Engineer: How does an antibody grip a surface crowded with carboxylates, with a few arginines and hydrophobic side chains among them? That is the problem posed by this phosphopantetheine-binding protein from Xanthomonadaceae.

The target is: MSEDIGTIINSFIANYAGVPAESLADPDVRLDSLNIDSLGVVELLFDIEEKYAVHIDDPLQLKDLTLQELHAMVAELIERKAAEIPPAETIASAVSAGTAPAQV

The starting Fv is: VH: QVQLQQPGSELVRPGASVKLSCKASGYDVTSLRMHWVKQRPGQGLEWIGNIWSGYNIINYNEKFKRKATLTVDTSSNTAYMELSSLTSEDSAVYFCTVEDDKYWGQGTSVTVSS VL: DVVMTQTPLSLPVSLGDQASISCRSSQSLLNSDGNSFLHWYLQKPGQSPKLLIYKASNRDSGVPDRFSGSGSGTDFTLKISRVEAEDLGVYFCSQDLKRPRTFGGGTKLEIK

Backbone model:
Amino acid sequence: MSEDIGTIINSFIANYAGVPAESLADPDVRLDSLNIDSLGVVELLFDIEEKYAVHIDDPLQLKDLTLQELHAMVAELIERKAAEIPPAETIASAVSAGTAPAQV
Amino acid sequence: QVQLQQPGSELVRPGASVKLSCKASGYDVTSLRMHWVKQRPGQGLEWIGNIWSGYNIINYNEKFKRKATLTVDTSSNTAYMELSSLTSEDSAVYFCTVEDDKYWGQGTSVTVSS
Amino acid sequence: DVVMTQTPLSLPVSLGDQASISCRSSQSLLNSDGNSFLHWYLQKPGQSPKLLIYKASNRDSGVPDRFSGSGSGTDFTLKISRVEAEDLGVYFCSQDLKRPRTFGGGTKLEIK
Repeated sequence: MSEDIGTIINSFIANYAGVPAESLADPDVRLDSLNIDSLGVVELLFDIEEKYAVHIDDPLQLKDLTLQELHAMVAELIERKAAEIPPAETIASAVSAGTAPAQV
Repeated sequence: QVQLQQPGSELVRPGASVKLSCKASGYDVTSLRMHWVKQRPGQGLEWIGNIWSGYNIINYNEKFKRKATLTVDTSSNTAYMELSSLTSEDSAVYFCTVEDDKYWGQGTSVTVSS
Repeated sequence: DVVMTQTPLSLPVSLGDQASISCRSSQSLLNSDGNSFLHWYLQKPGQSPKLLIYKASNRDSGVPDRFSGSGSGTDFTLKISRVEAEDLGVYFCSQDLKRPRTFGGGTKLEIK
């Protein structure tokens, strides 16, 4: 199943908040308005880091992000990490795989 | 020692644009969320928007979405707000602030003269 | 937009008096984490605003303990237990729970 970054992140959030993923449809909901304590926020962001092999500085300062902002932040971090791959290798990988562009 | 440096004043003509600077020192401008705030005499404070360029997060108050453009130049460690199609209602002091309003620039007084 | 209403508009005091400033919001500022996203600032003449109180009751670092904030939801109060000359200026409340961020109209604390 092709999934966007937002859907995957919302499934992590739903798990930590103890809510159905469907209740996270409003992109303007703030992370700190969900029933997740500070430890849960840190663990949520570590799961995102592990899933996408990215680094998130100062995870507790991100509690006031909306869901849309959190999705955009993760997409930007993924795009920056992908840009560290040499261009020739990146082009060859995309051509030989024949897949849709990575979600960033 | 986070500091934000803004020019003291700008005199501009109606219909023109102006690009207001907020030079950061003591931190990397991409690493903190910066807010821009307008203050007209006797009108109080209005939030224009914010930018967190390290995370590609930019938000505007709908009232200012066609008036203001927020950008960052990482090479100069400077944030900018461009105000377009200036009118007398744009005459105000404009502040930048970071770290949840802990640090403020001194403000730039923009005067739109007829 | 959340409307922030401050009273009084002007508050004349003598030095050493207690001062009390009210801020009311048109919508609840109480987040589900138990915090109210209401903040207080002082702006002295010719200066930028300075944060005093964040999330209704927490003093920012370096703010004297004569400043205290209270309230939750829609009704908030800033108290100054003994007004000093350095406390004179315009006080603003703000909210940042719901976008756009909005500010109260200000309360001028001044000498009788």

Analyst: It has to cover the hydrophobic parts without stranding charges. Every structure and binding verdict here is a prediction from a modelled interface, not a measurement. Numbering is sequential along each chain, with H: for heavy, L: for light and no prefix for the target. Each mutant is built on and compared with the template, the best design so far.

Engineer: Estimate the effect of H:R33S/H:Y55L/L:D96E/L:L97F. H:Arg33 pairs with Asp64, H:Tyr55 lies against Leu62, Met73 and Leu77, L:Asp96 makes a backbone hydrogen bond to Arg30, and L:Leu97 grazes Arg30.

Analyst: It likely impairs binding severely. No reliable pose emerges. Losing a salt bridge and an aromatic ring could matter, but no change is isolated.

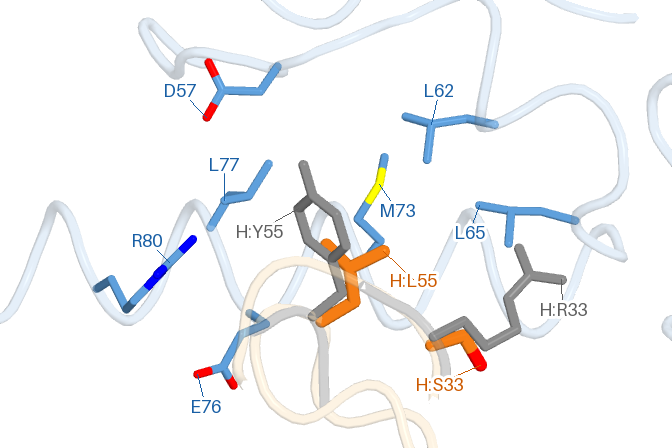
H:Y55L/H:R33S on the template's pose near Leu62, Met73 and Leu77, with old side chains gray, new ones orange and target residues blue. In every panel, a dashed line is a polar contact in that particular model; the text follows the consensus of the predictions, so the two can differ.

Engineer: Is H:Y55Q/H:I57G/L:N31H harmful or helpful? Besides the tyrosine, it replaces H:Ile57, against Glu69, and L:Asn31, which hydrogen-bonds to Asp32's backbone.

Analyst: Predicted to be very harmful, with no dependable pose. Glutamine and glycine offer less hydrophobic surface, which may contribute.

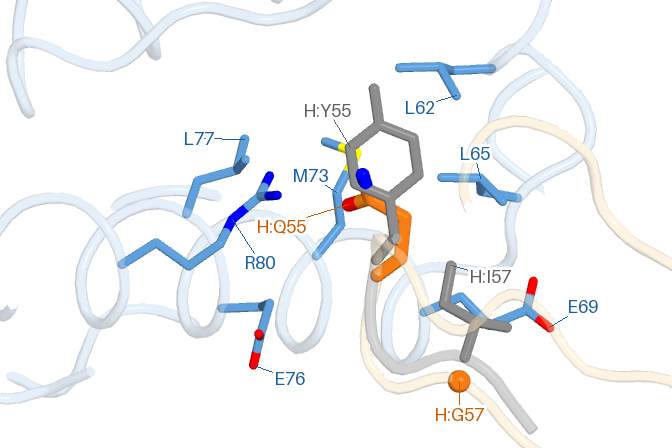
H:Y55Q/H:I57G on the template's pose near Leu62, Glu69 and Met73.

Engineer: How would H:R33P/H:G54P/H:N56L/L:F37I change the interaction? H:Arg33 holds Asp64, H:Gly54 brushes Arg80, H:Asn56 meets Glu76 and L:Phe37 rests on Arg30.

Analyst: It is expected to weaken it greatly. The complex has no convincing arrangement, perhaps because prolines distort the loops.

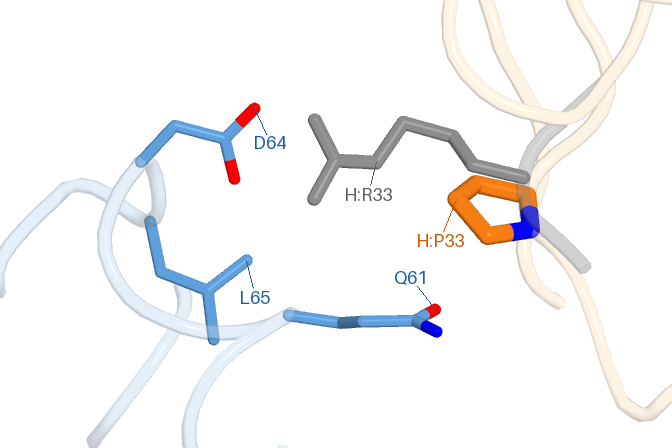
H:R33P on the template's pose near Gln61, Asp64 and Leu65.

Engineer: Will H:G54K alone, at that glycine by Arg80, engage the target more strongly?

Analyst: Yes, by prediction, and it becomes the template. The lysine forms a salt bridge with Asp57, and its backbone and that of H:Ser53 hydrogen-bond to Arg80. A long cation apparently reaches an acid that glycine cannot.

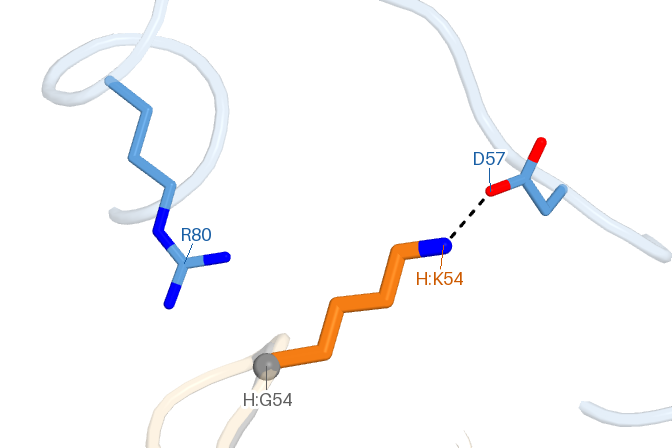
H:G54K with Asp57 and Arg80.

Engineer: Estimate L:N31S. The asparagine now hydrogen-bonds to Asp32's backbone and side chain and touches Ser33.

Analyst: It likely impairs binding. Serine keeps only Ser33, probably being too short for the Asp32 bonds. H:Arg33 gains Glu69, but backbone bonds to Arg30 and Arg80 are lost elsewhere.

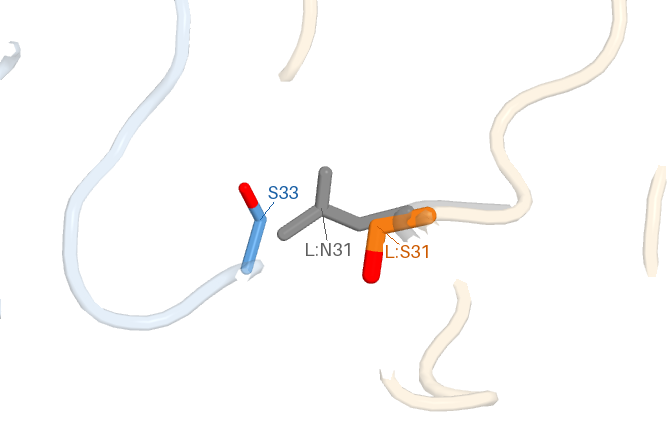
L:N31S beside Ser33, with the old binder laid onto the new pose.

Engineer: Does H:N56Y, where asparagine lies against Glu76, harm or help?

Analyst: It is predicted to help, and is carried forward. Tyrosine covers Glu76, Leu77 and Arg80, plausibly because a broad ring suits that helix face. The pose shifts: H:Lys54 also pairs with Asp58, and H:Tyr55 gives up Leu77 while bonding to Asp57's backbone.

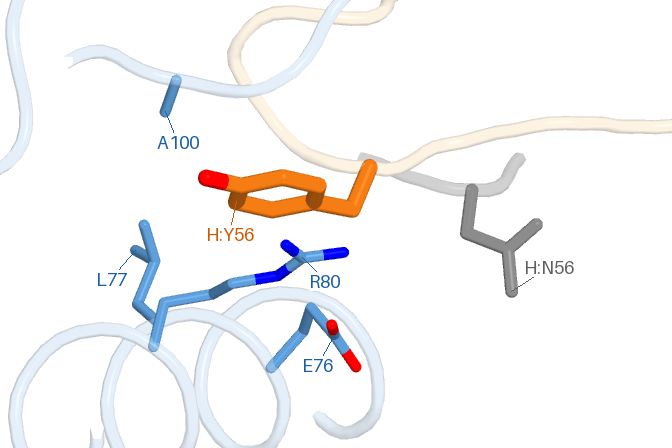
H:N56Y with Glu76, Leu77 and Arg80.

Engineer: How would L:N31S act on this template, where the asparagine still bonds to Asp32?

Analyst: It should weaken binding. Those bonds vanish again, and in the shifted pose H:Tyr56 leaves Leu77. With these neighbours, the amide seems useful.

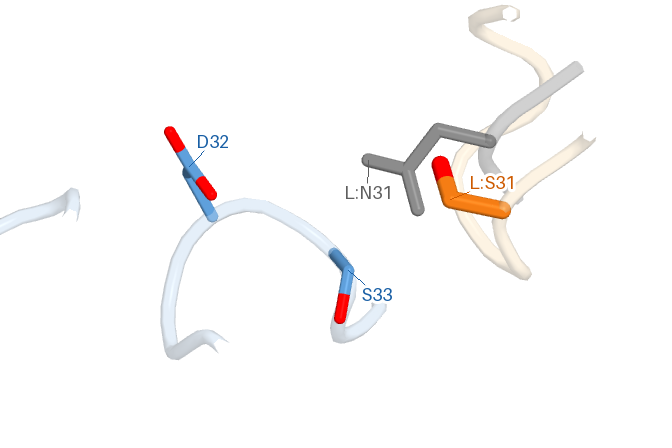
L:N31S with Asp32 and Ser33.

Engineer: Will H:R33L/H:W52Y/L:S32N bind more strongly? H:Arg33 pairs with Asp64, H:Trp52 sits on Gln61 and Leu62, and L:Ser32 bonds to Ser33's backbone.

Analyst: No, much less strongly in the model. The tyrosine keeps tryptophan's partners and bonds to Gln61, and the asparagine reaches Leu34 and Asn35, but the leucine finds no lasting contact. The missing salt bridge is one suspect.

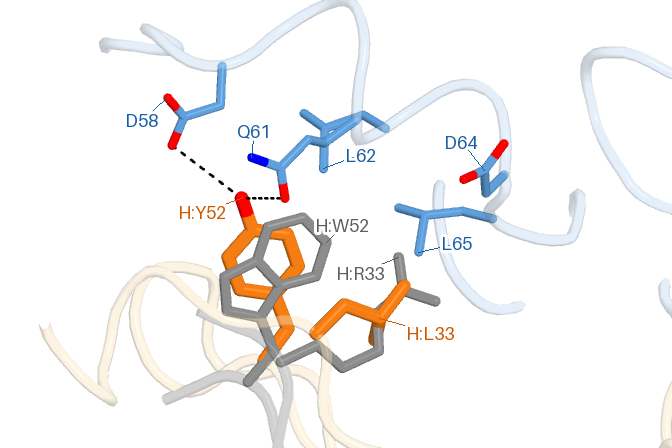
H:W52Y/H:R33L with Gln61, Leu62 and Asp64.

Engineer: Estimate H:Y56I, replacing the ring over Glu76, Leu77 and Arg80.

Analyst: It likely impairs binding. Isoleucine keeps Glu76 and Arg80 but misses Leu77, and L:Asn31 loses a bond to Asp32 as the pose moves. Hydrophobicity alone seems a poor substitute for the ring's breadth.

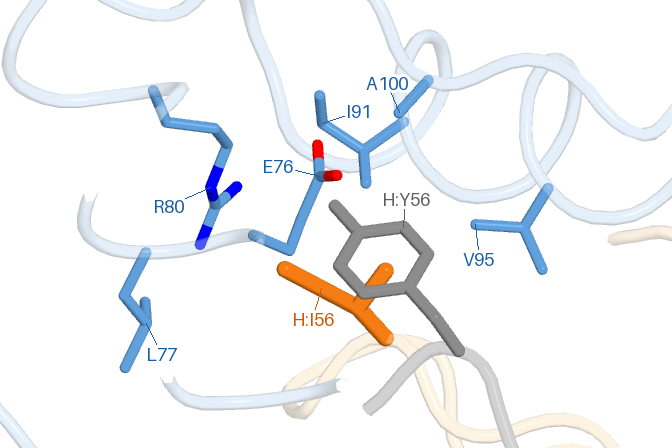
H:Y56I with Glu76, Leu77 and Arg80.

Engineer: Is H:W52N harmful or helpful, given tryptophan's place on Gln61 and Leu62?

Analyst: Very harmful, as computed. This change alone leaves no trustworthy pose, suggesting that a small amide cannot replace the indole's packing surface.

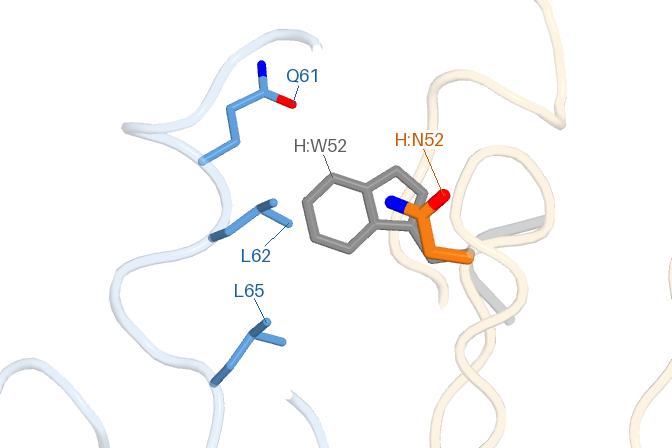
H:W52N with Gln61, Leu62 and Leu65.

Engineer: How would L:N31D, at the asparagine bonded to Asp32, change things?

Analyst: It is predicted to weaken binding greatly. Only the Ser33 contact remains there. Aspartate cannot donate the amide's hydrogen bonds and probably repels Asp32, which would explain its faring worse than serine.

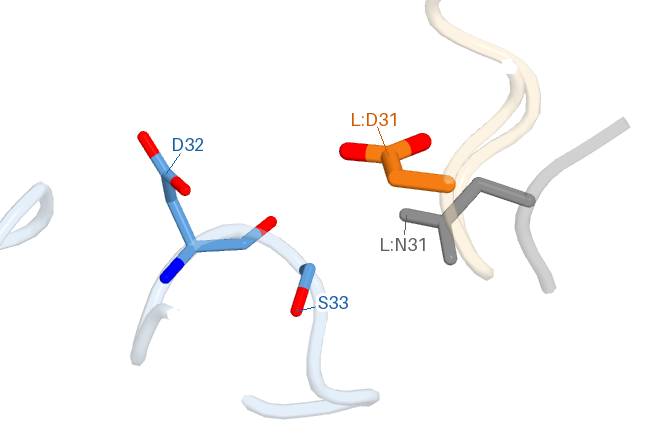
L:N31D with Asp32 and Ser33.

Engineer: Will H:I57L/L:S32G/L:R99Y engage more strongly? H:Ile57 now touches Leu65, L:Ser32 bonds to Ser33, and L:Arg99 pairs with Glu69.

Analyst: Yes, that is the prediction, making this the template. Leucine spans Leu65 and Glu69, tyrosine packs and hydrogen-bonds with Glu69, and glycine only skims Asp32 and Ser33. H:Lys54 loses its Asp57 salt bridge. Better packing around Glu69 may compensate, though the credit cannot be divided.

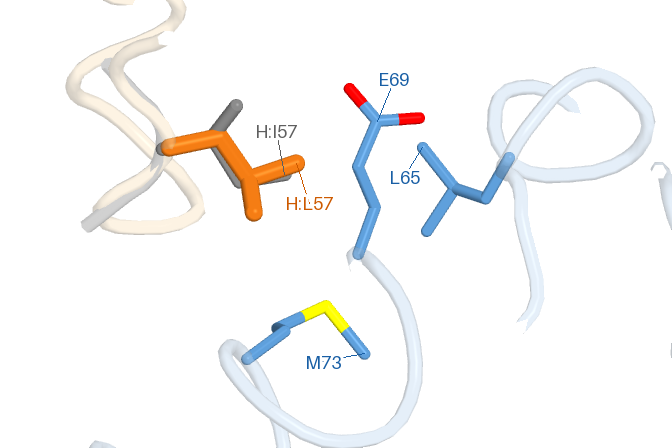
H:I57L with Leu65, Glu69 and Met73.

Engineer: Estimate H:Y56N/H:L57I/L:D33N/L:D96S. The heavy changes undo the ring by Glu76 and the leucine by Leu65. L:Asp33 sits near the like-charged Asp32, and L:Asp96 bonds to Arg30.

Analyst: It likely impairs binding severely, giving no credible pose. Surrendering the useful ring probably contributes, and any relief of repulsion is hidden.

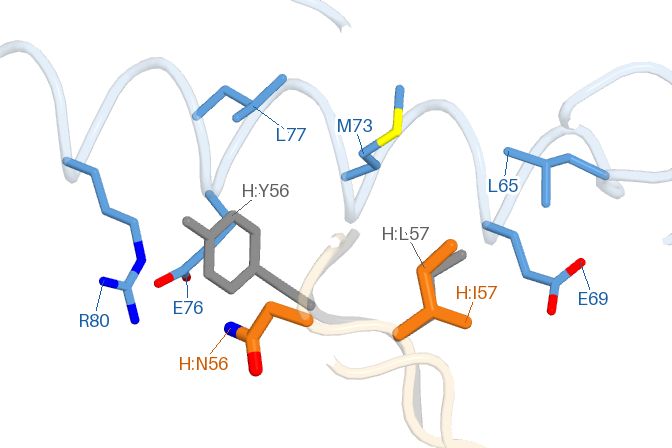
H:Y56N/H:L57I on the template's pose near Leu65, Glu69 and Glu76.

Engineer: Is H:R33D/H:Y55F/H:L57P/L:L97Q harmful or helpful? The old residues meet, respectively, Asp64; Asp57, Leu62 and Met73; Leu65 and Glu69; and, faintly, Arg30.

Analyst: Predicted to be very harmful, with no well-defined complex. An acid facing Asp64 could repel it, but the proline and the lost tyrosine hydroxyl are also candidates.

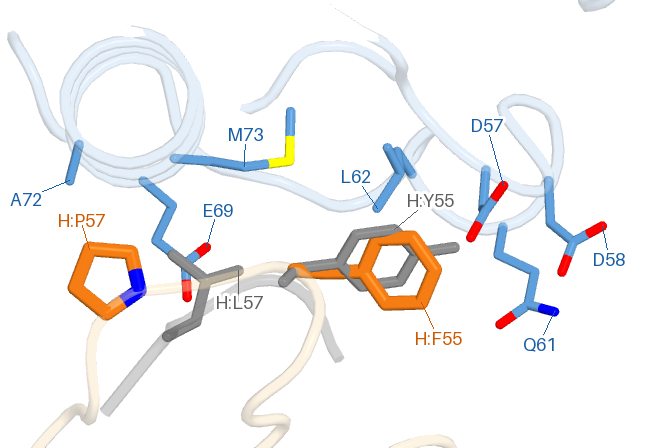
H:Y55F/H:L57P on the template's pose near Asp57, Leu62, Glu69 and Met73.

Engineer: How would L:N31S/L:D33L/L:Y99R/L:P100K change the interaction? L:Asn31 bonds to Asp32, L:Asp33 lies near that same acid, L:Tyr99 holds Glu69, and L:Pro100 has no regular partner.

Analyst: It is expected to strengthen it, so this is the new template. In a shifted pose, leucine lies along Asn35, Ile36 and Asp37, and arginine takes Asp28 through a salt bridge and a backbone bond. Serine touches Ser33, while lysine stays unengaged. Since L:N31S loses on its own, its partners may outweigh it, perhaps by trading repulsion for packing.

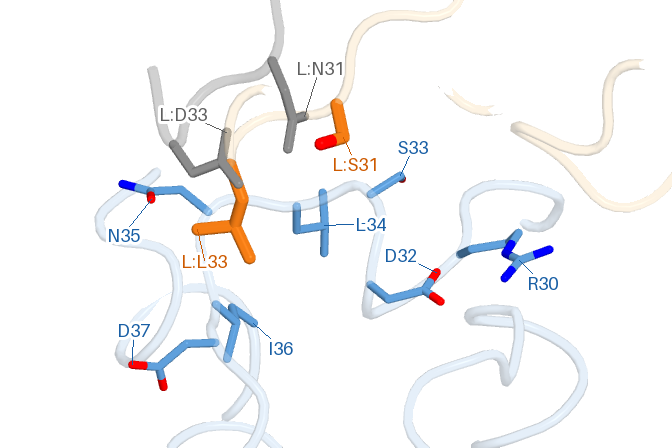
L:D33L/L:N31S with Asp32, Ser33, Asn35, Ile36 and Asp37.

Engineer: Will H:R33Q/L:G32S/L:L33N engage more strongly? H:Arg33 now pairs with Asp64 and Glu69, L:Gly32 bonds to Ser33's backbone, and L:Leu33 covers Asn35 through Asp37.

Analyst: No, less strongly by prediction. Glutamine hydrogen-bonds to Asp64, while serine and asparagine bond to the backbone from Asp32 to Leu34. These apparently do not repay the lost salt bridges and leucine packing. L:Arg99 also ends up near Arg30.

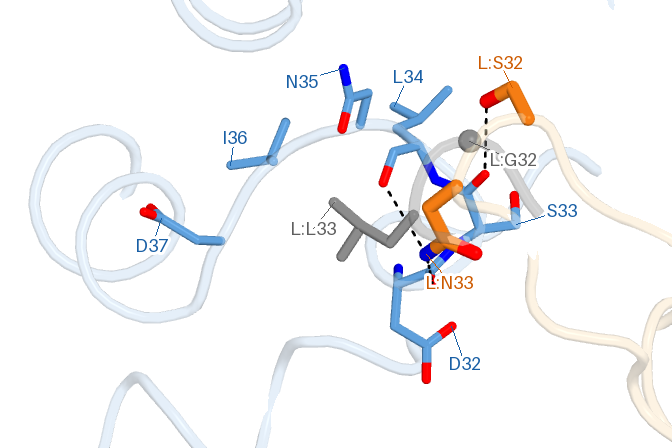
L:L33N/L:G32S with the loop from Asp32 to Asp37.

Engineer: Estimate H:Y55I/H:I58Y/L:R99A. H:Tyr55 bonds to Asp57 and Gln61 and covers Leu62 and Met73, H:Ile58 has no consistent contact, and L:Arg99 holds Asp28.

Analyst: It likely impairs binding badly. The new isoleucine retains only Met73, the new tyrosine finds no partner, and alanine keeps the Asp28 backbone bond without the salt bridge. Either loss could be responsible.

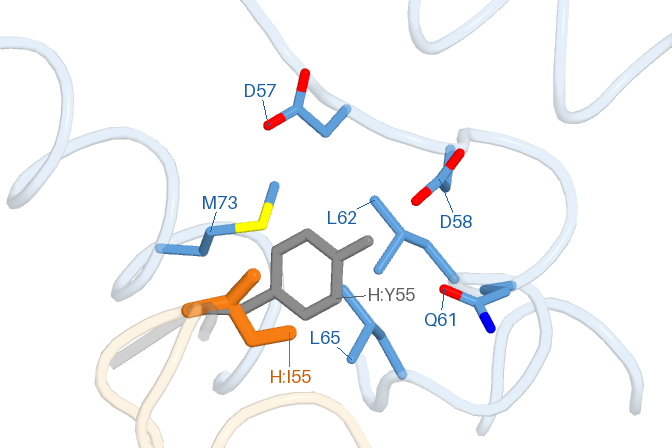
H:Y55I with Asp57, Gln61, Leu62 and Met73.

Engineer: Is L:S31A/L:G32Q/L:R99W harmful or helpful? The first two residues meet Ser33, and the arginine pairs with Asp28.

Analyst: Harmful, in the model. Alanine keeps Ser33, glutamine extends to Leu34 and Asn35, and tryptophan hydrogen-bonds to Asp28. Losing the charge pair, along with L:Leu33's contact with Ile36, may outweigh those additions.

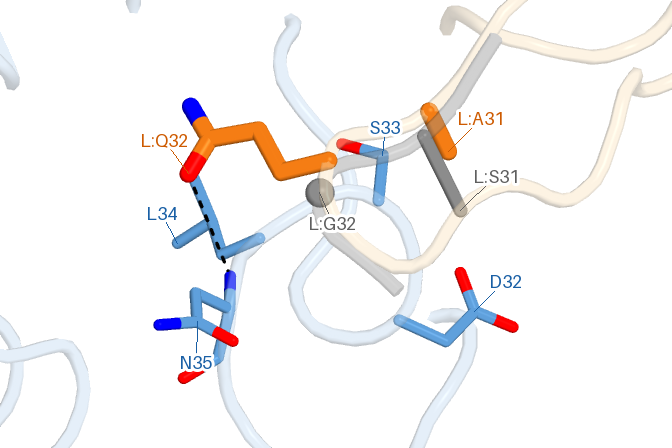
L:G32Q/L:S31A with Ser33, Leu34 and Asn35.

Engineer: Which design comes out best, and what does this target want?

Analyst: The best carries H:G54K/H:N56Y/H:I57L/L:N31S/L:S32G/L:D33L/L:P100K, with L:Arg99 restored. It has a confidently modelled interface and is predicted to bind far better than the start.

Its sequence is: VH: QVQLQQPGSELVRPGASVKLSCKASGYDVTSLRMHWVKQRPGQGLEWIGNIWSKYYLINYNEKFKRKATLTVDTSSNTAYMELSSLTSEDSAVYFCTVEDDKYWGQGTSVTVSS VL: DVVMTQTPLSLPVSLGDQASISCRSSQSLLSGLGNSFLHWYLQKPGQSPKLLIYKASNRDSGVPDRFSGSGSGTDFTLKISRVEAEDLGVYFCSQDLKRKRTFGGGTKLEIK

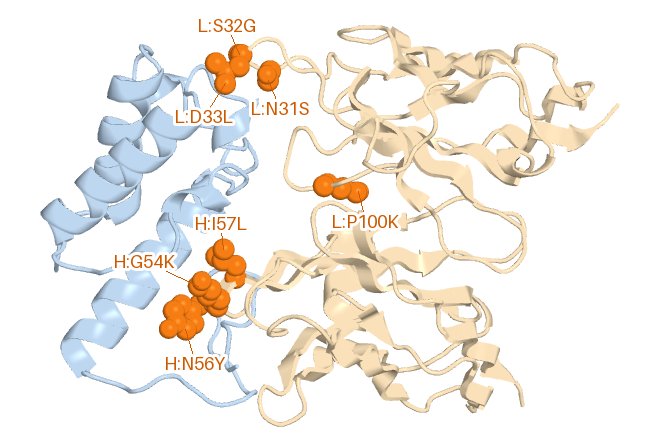
The final complex, with the target pale blue, the binder pale orange and side chains differing from the start as orange spheres.

The predictions favor an aromatic heavy-chain core: H:Trp52 on Gln61, Leu62 and Leu65, H:Tyr55 bonding to Asp57 and Gln61 while covering Met73, and H:Tyr56 over Glu76 and Arg80. Around it they favor cations facing acids, with H:Arg33 at Asp64 and Glu69, H:Lys54 at Asp58, L:Lys98 at Asp26 and L:Arg99 at Asp28, while L:Asp96 answers Arg30. Leucine appears to suit H:57 and L:33, and L:Gly32 supplies a backbone bond to Ser33.

Single changes support H:Trp52, H:Lys54 and H:Tyr56 most directly; the rest relies on combined changes or modelled contacts. The predictions argue against shrinking the aromatics, placing an acid at L:31, shortening L:Asn31 on its own and, less certainly, removing H:Arg33 or adding prolines to the heavy-chain loops.